Designing a nanobody against a Spirochaetota transcriptional regulator

Our target is a transcriptional regulator from unclassified Spirochaetota, or possibly one domain of it: MKKVEAVIRPSSLQRIKTELSSLGIHGITVLEAGGYARQRGHKELYKGKEYDAELIPKLMIMLVTKDDMVGKIVEKISEVCYSGEIGDGKIFISPIEDVYRIRTKENGEQAL

Our starting binder is a nanobody of 122 residues: QVQLVETGGGLVQAGGSLRLSCAASGNVYNIILMGWYRQAPGKQRELVAAITESGLPDYADSVQGRFTISRDNAKNAVYLQMNSLTPEDTAVYFCNADMNDPEDPFRLYDYWGQGTQVTVSS

Co-folded model of the target and the binder:
């Protein structure tokens, strides 16, 4: 099992949900996040606007899936989020030792 | 069990302004994202603007600088101030909200309003 975490623009959420649903992925968690990185302090980076230390709006989506689904999920999220510009986001993939469904006391892939 | 109700649509002349409002009612919990989408006849639904729980906005390029999204978390409401309207802004505008299930962090519910017509005459 793998955890997939993606830091994305808020505007990408609906398309990501649609594409993941087409793969049979319906369970995702969404958290608000602030992007605080390379855009800070670079006034010439953005069309004449003064750019200060404000956070850039981001969402983190999280899901846990079977190992054989990870490649398809990464491909779909990448396709939706790609613009070629700074801020397209990142996808983090990590192993998950176990998943425990509290209500049913199921664990492992059955708890997905 | 959550309903979104839009108000504020109507007919306006080009160059005019409208303010859309949408409130969520029912079993409302933590709304991660609220937004406005629009659909013109024969076109796909497209994002207009979205706003995070903390009030950070994200706009479509076509409305940047003309439209302002805002949010009142105490009322579970989202607003869209639309200025400098053109006939190309004519569409049905839909309110949208995404919220986590408070009992299952792997469930995300999205809700949509019925839509409100905005018509911009030349």
């Amino acid at each position: 099992m793998k955890k997939v975490e993606a830091v994305i623009r808020p505007s990408s959420l609906q398309r990501i949900k649609t594409e993941l649903s087409s793969l049979g992925i319906h369970g995702i968690t969404v958290l608000e996040a602030g992007g605080y990185a390379r855009q800070r302090g670079h006034k010439e980076l953005y069309k004449g606007k003064e750019y200060d230390a404000e956070l850039i709006p981001k969402l983190m989506i999280m899901l846990v899936t079977k190992d054989d689904m990870v490649g398809k999920i990464v491909e779909k999220i990448s396709e939706v989020c790609y613009s070629g510009e700074i801020g397209d986001g990142k996808i983090f993939i990590s192993p998950i030792e176990d998943v425990y469904r509290i209500r049913t006391k199921e664990n492992g892939e059955q708890a997905l | 069990q959550v309903q979104l109700v839009e108000t504020g649509g109507g007919l306006v002349q080009a160059g005019g302004s409208l303010r859309l409002s949408c409130a969520a009612s029912g079993n409302v919990y933590n709304i991660i994202l609220m937004g406005w989408y629009r659909q013109a006849p024969g076109k796909q639904r497209e994002l207009v603007a979205a706003i995070t729980e903390s009030g950070l906005p994200d706009y479509a390029d076509s409305v940047q600088g003309r439209f302002t999204i805002s949010r009142d978390n105490a009322k579970n409401a989202v607003y869209l101030q639309m200025n400098s309207l053109t006939p190309e802004d004519t569409a049905v505008y839909f309110c949208n909200a995404d919220m986590n299930d408070p009992e299952d962090p792997f469930r995300l519910y999205d809700y949509w309003g019925q839509g409100t017509q905005v018509t911009v005459s030349s």

The site on the target takes in helix residues P10, S11, L13, Q14, K17 and T18, strand residues T29, V30, E32, L55, P57, L59, M62 and L63, and loop residues R9, H26, G27 and I28. All the structures and outcomes here are computed, and none is measured.

Numbering runs sequentially along each chain and follows no antibody scheme. Mutations are always in the binder, and each mutant is compared with the parent, the best design so far. The first parent is the starting nanobody, which cannot be placed reliably on the target.

Would L33->I/F106->Y be worth keeping? No, predicted binding declines. The pair moves a side-chain branch in CDR1 and adds a hydroxyl to a ring in CDR3. Neither parent nor mutant has a dependable pose, so no contacts explain the decline.

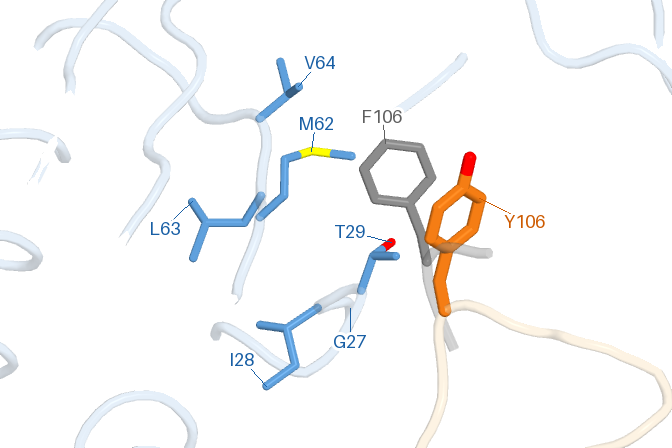
Binder F106->Y is shown near target I28, T29 and M62, with the old side chain gray, the new one orange and target residues blue. In every panel, a dashed line is a polar contact in that particular model; a bond that most other predictions lack is treated as absent in the text.

Does I32->R/S54->Y do anything to binding at all? Yes, it is predicted to weaken it. CDR1 gains a positive charge and CDR2 a bulky ring, but the binder's placement stays uncertain, and so does the cause.

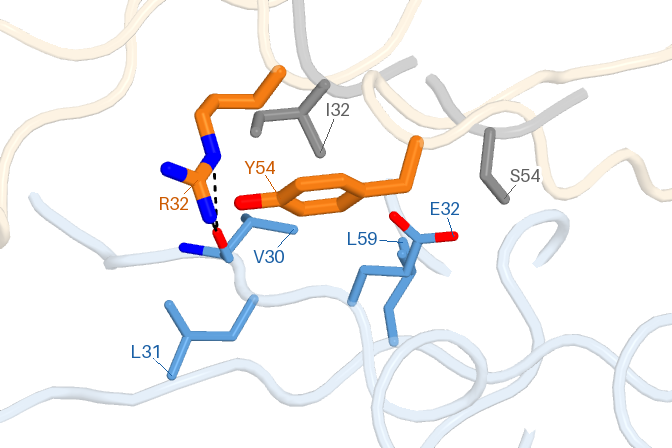
Binder S54->Y and I32->R are shown with target V30, L31, E32 and L59.

What should we expect from T52->I/N100->L/F106->W? Binding is likely impaired. Polar side chains in CDR2 and CDR3 turn hydrophobic, and a CDR3 ring grows. With no clear pose, we cannot assign the loss to any one of them.

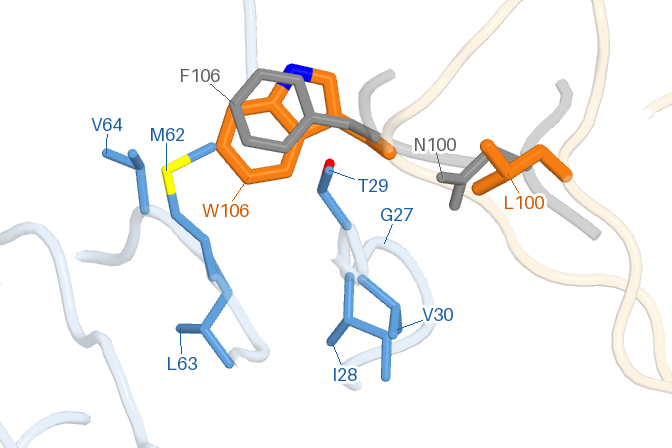
Binder F106->W and N100->L are shown with target I28, T29, V30 and M62.

Imagine the parent with only S54->I/R107->K. How would its affinity compare? It is predicted to be lower. CDR2 trades a hydroxyl for a branched hydrocarbon while CDR3 keeps its positive charge. Again there is no trustworthy interface to read, and the starting design remains the parent.

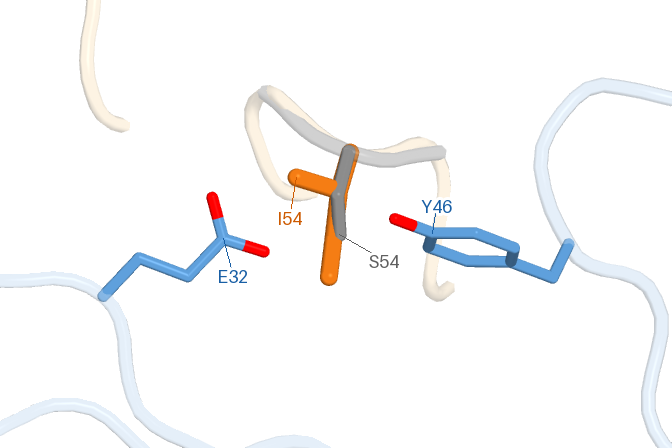
Binder S54->I is shown with target E32 and Y46.

If we adopted D58->E/N100->L, would it be worth keeping? Yes, predicted binding improves, and this mutant becomes the parent. A credible pose now appears. In CDR2, E58 rests against target S11 and hydrogen bonds to both its side chain and its backbone. In CDR3, L100 only grazes target T29 and V30. Glutamate's extra reach may suit the polar groups at that end of the helix, but the mutations arrive together, so neither earns the credit alone.

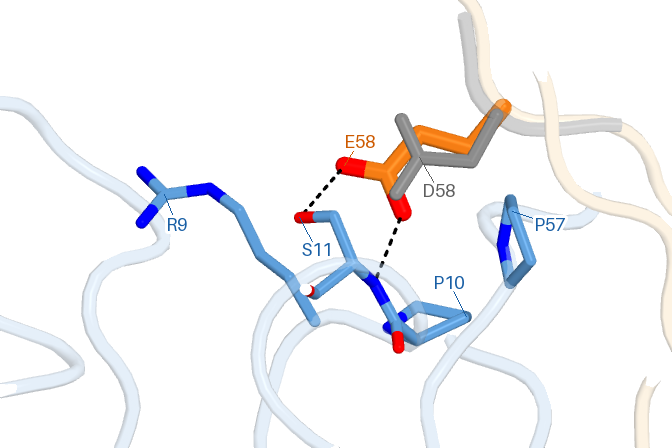
Binder D58->E is shown with target R9, P10, S11 and P57.

Does F106->W/D110->Y affect binding? Yes, it greatly weakens it in the prediction. In the parent's CDR3, F106 lies against target I28, T29 and M62 and shares a backbone hydrogen bond with I28, while binder D110 forms a salt bridge with target K17. The mutant has no settled pose. Losing that charge pair may matter in this parent, though we cannot separate it from the larger ring at 106.

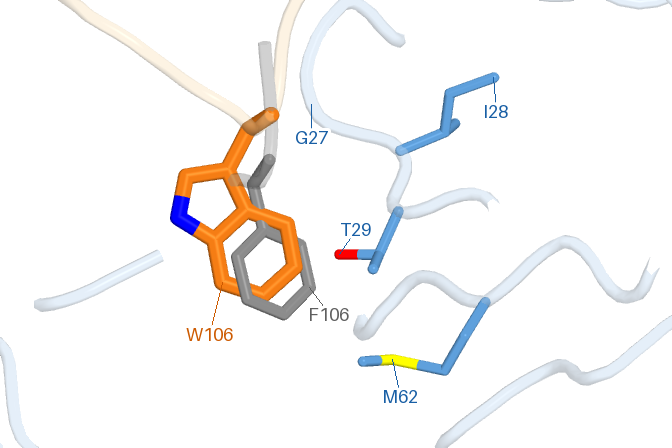
Binder F106->W is shown with target G27, I28, T29 and M62.

What is the expected outcome of F106->L/D110->N? Binding is likely impaired. Leucine removes the ring that meets target I28, T29 and M62, and asparagine keeps aspartate's shape without the charge that pairs with target K17. Either could contribute, but the mutant's position is too uncertain to tell.

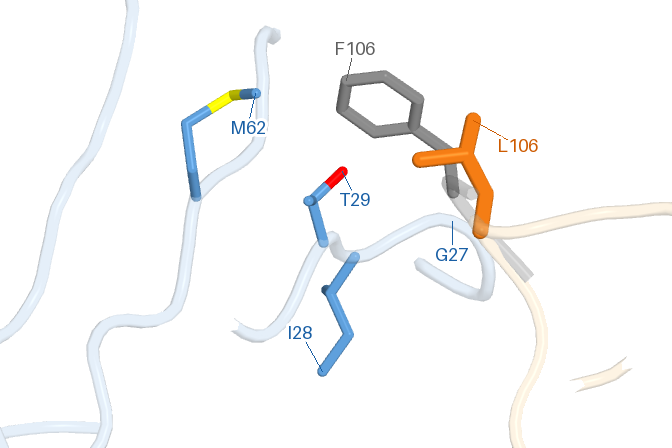
Binder F106->L is shown with target G27, I28, T29 and M62.

Picture the parent carrying E53->Q/F106->W/D110->Y. How would its affinity compare? It is predicted to be far lower. Binder E53, in CDR2, hydrogen bonds to target E32 through a backbone group, but also brings like charges together. Glutamine should ease that repulsion, yet it does not rescue the accompanying CDR3 pair, and no reliable pose emerges.

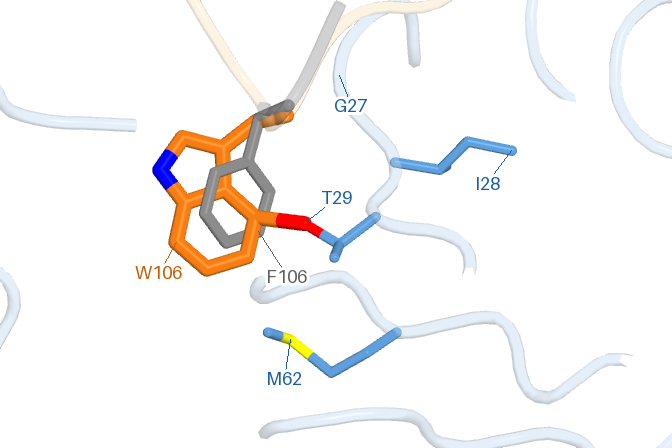
Binder F106->W is shown beside target I28, T29 and M62.

Would L56->W/E58->S/R107->Y be worth adopting? No, predicted binding falls sharply, and the pose becomes uncertain. In the parent, L56 leans on target P57, E58 engages target S11, and R107 just brushes target I28. Serine may be too short to keep the hydrogen bonds, or tryptophan too large for its place, but neither idea is tested separately.

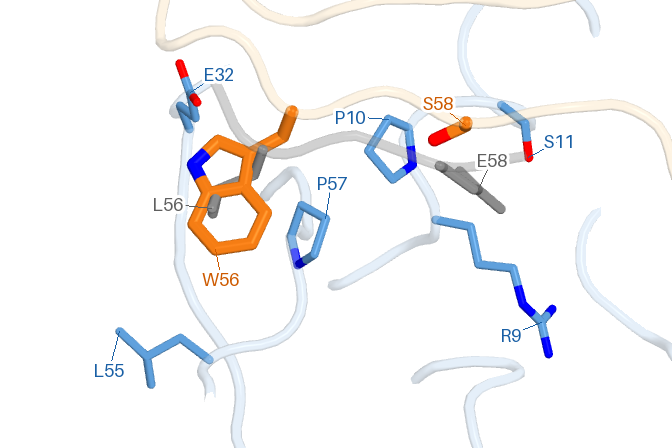
Binder L56->W and E58->S are shown with target P10, S11, L55 and P57.

Does D98->F/F106->W change binding at all? Yes, it is predicted to strengthen it greatly, and both mutations pass into the new parent. In CDR3, D98 touches target L13 and forms a salt bridge with K17. Its replacement, F98, gives up the bridge and spreads across target L13, Q14 and K17. Binder W106 keeps the backbone hydrogen bond with target I28 and the packing on T29 and M62, and now lies against L63 in place of I28.

A ring plausibly suits this helix face, since even glutamine and lysine offer hydrocarbon stems to rest on. Still, the gain belongs to the pair, and the earlier losing mutants with W106 show that tryptophan does not guarantee it.

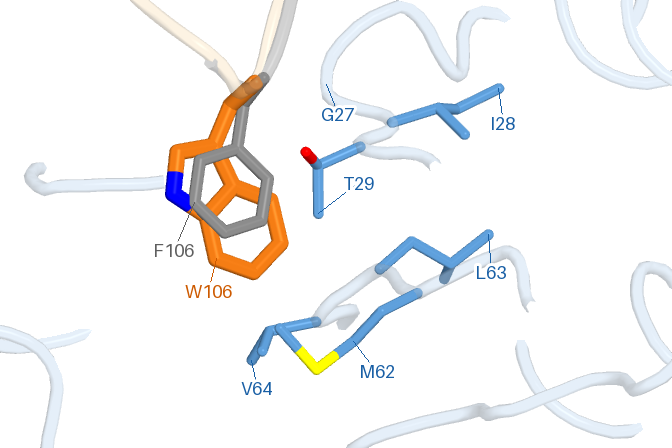
Binder F106->W is shown with target I28, T29, M62 and L63.

What should we expect from E53->R/L56->K? Binding is likely comparable, so the parent stays. R53 removes the repulsion with target E32, but loses the backbone hydrogen bond and scarcely reaches that residue. K56 rests on target P57 as leucine does, and binder T52 gains contact with target P10. The gains and losses may simply cancel.

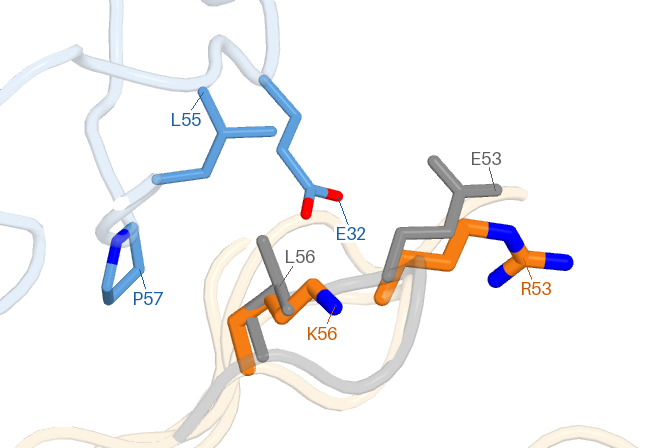
Binder L56->K and E53->R are shown with target E32, L55 and P57.

Suppose the only difference from the parent is S54->G/L108->F. Where would affinity stand? It is predicted to be much lower. Glycine keeps the backbone hydrogen bond with target E32 but loses the one made by serine's hydroxyl. In CDR3, F108 retains leucine's contacts with target L13, K17 and V30 and adds I28, while binder P105 loses its backbone hydrogen bond to target T29. The extra packing apparently fails to pay for the lost bonds.

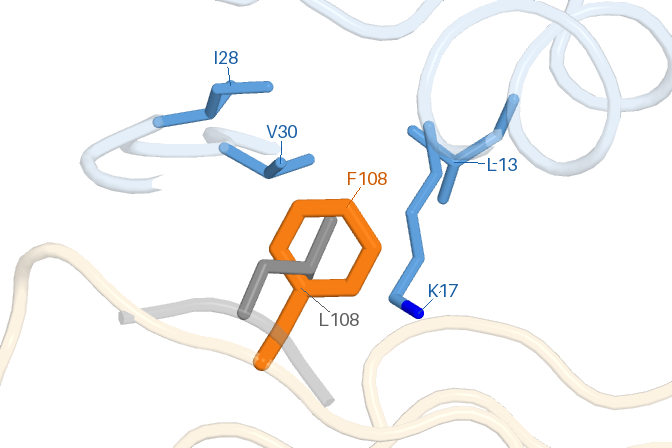
Binder L108->F is shown with target L13, K17, I28 and V30.

Is E58->D/F98->N/M99->Q worth keeping? No, predicted binding declines. D58 preserves the hydrogen bonds to target S11 and also touches P10, and binder position 99 makes no lasting contact either way. N98 still meets target L13, but replaces the ring's packing on Q14 and K17 with hydrogen bonds. Elsewhere, binder T52, N96 and W106 gain contacts with target P10, Q14 and I28, respectively. These additions do not explain a decline. One reasonable inference is that covering the helix with a ring is worth more than polar bonds that must compete with water.

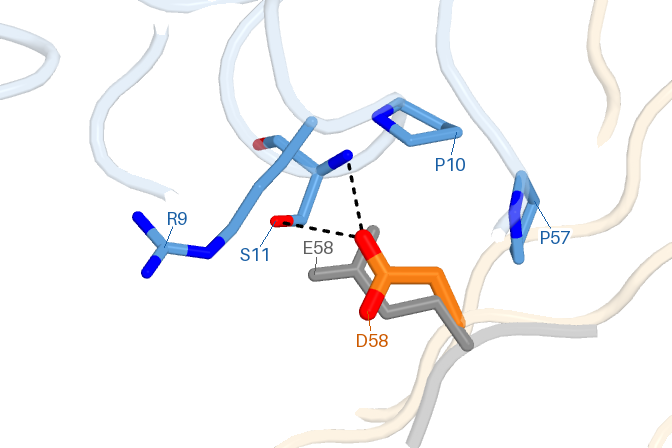
Binder E58->D is shown with target R9, P10, S11 and P57.

Does L33->F/E58->D/F98->G do anything to binding? Yes, it severely weakens it in the prediction, leaving no dependable pose. In the parent, L33 sits against target P10 and L13, and F98 also covers L13. Glycine strips away that ring and makes the backbone more flexible, while phenylalanine may crowd position 33. This fits a need for packing at 98 without isolating it.

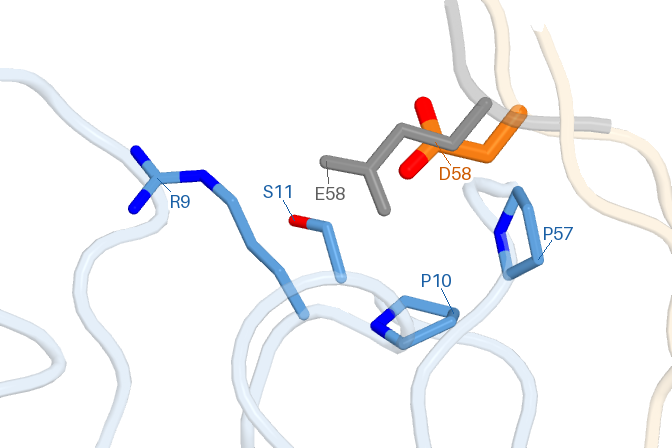
Binder E58->D is shown beside target P10 and S11.

What outcome is expected for I32->V/L33->R? Binding is likely much impaired, and the binder can no longer be placed with confidence. The parent's I32 touches target V30, and its L33 meets target P10 and L13. Valine is a modest trim, whereas arginine brings a charge to a nonpolar patch, which makes it the likelier cause.

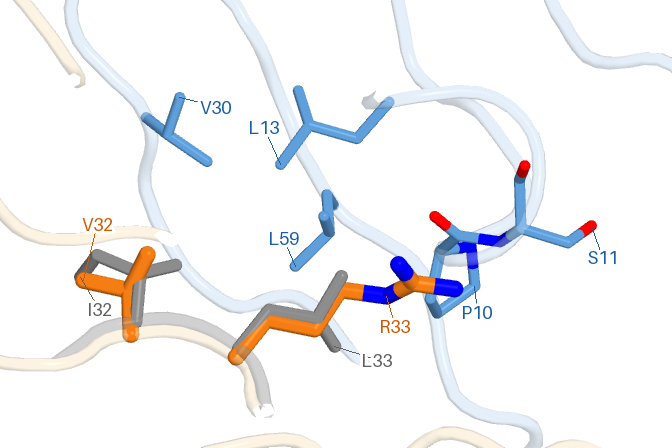
Binder L33->R and I32->V are shown near target P10, L13 and V30, with the mutant laid onto the parent's pose.

Imagine the parent with Y29->A/I32->V/D110->Y. How would its affinity compare? It is predicted to be higher, and all three mutations are carried forward. Binder position 29, in CDR1, has no steady contact before or after, and V32 keeps the contact with target V30. Y110 exchanges the salt bridge with target K17 for packing against Q14 and K17. Binder N96 gains a hydrogen bond to target Q14, and binder L108 swaps its packing on K17 for a backbone hydrogen bond. The charge of binder E53 also no longer sits close to that of target E32.

Recall that D110->Y appears in heavy predicted losses when position 98 is still aspartate. Perhaps tyrosine pays off once F98 lies on the same helix, although the accompanying mutations differ too.

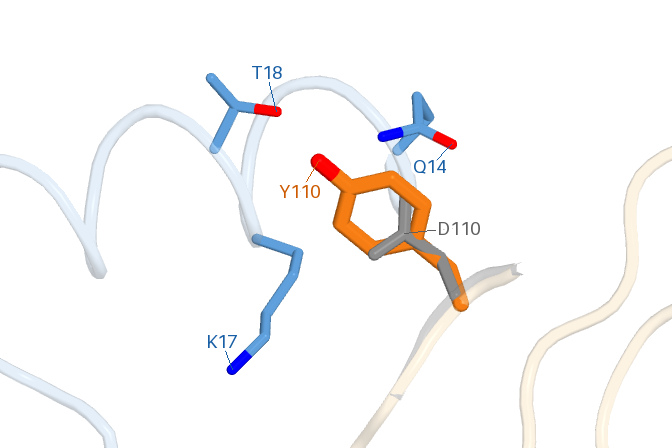
Binder D110->Y is shown with target Q14, K17 and T18.

Would A50->Q/L56->I be worth adopting? No, predicted binding drops steeply. In CDR2, Q50 reaches target P10 where alanine makes no steady contact, and I56 keeps the contact with target P57. Binder L108 gains a backbone hydrogen bond with target I28, but framework L47 loses its contact with target S11, and binder N96 its bond to target Q14. The larger residue at 50 may nudge the binder out of its fit along the helix.

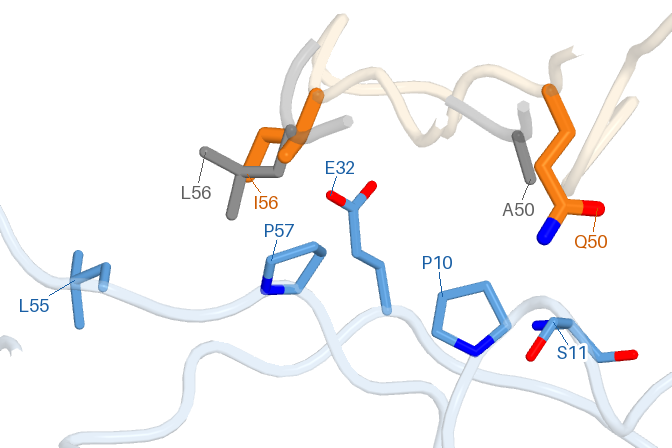
Binder L56->I and A50->Q are shown with target P10, S11, E32 and P57.

The best design overall carries Y29->A/I32->V/D58->E/D98->F/N100->L/F106->W/D110->Y. It is predicted to bind far better than the start, with moderate confidence in its modelled interface. Its sequence is: QVQLVETGGGLVQAGGSLRLSCAASGNVANIVLMGWYRQAPGKQRELVAAITESGLPEYADSVQGRFTISRDNAKNAVYLQMNSLTPEDTAVYFCNAFMLDPEDPWRLYYYWGQGTQVTVSS

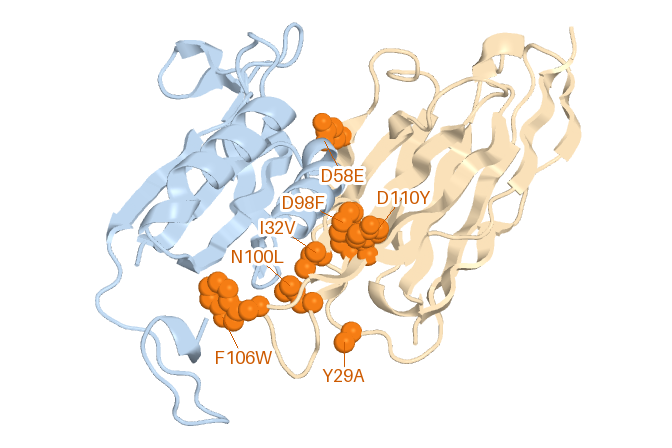
The final complex is shown with the target pale blue, the binder pale orange and the side chains that differ from the start as orange spheres.

So what does this target want from a binder? Along the helix face of L13, Q14 and K17, the predictions favor aromatic and aliphatic cover from binder F98, Y110, L33 and L108, with N96 and framework W112 also meeting target Q14. Beside it, they favor a large aromatic at binder 106, lying on target T29, M62 and L63 with its backbone bonded to I28, and a modest aliphatic at binder 32 against target V30. Hydrogen bonds complete the interface: an acidic side chain at binder 58 engages target S11, the hydroxyls of binder T52 and S54 engage target E32, and the backbone of binder P105 engages target T29.

The predictions disfavor mutants with a charge or a ring at binder 33, a small or polar residue in place of F98, a replacement for S54, or extra bulk at 50 or 108. Because every mutation is tried in company, these preferences are inferences. They favor a close fit that preserves the existing hydrogen bonds over simply adding contacts.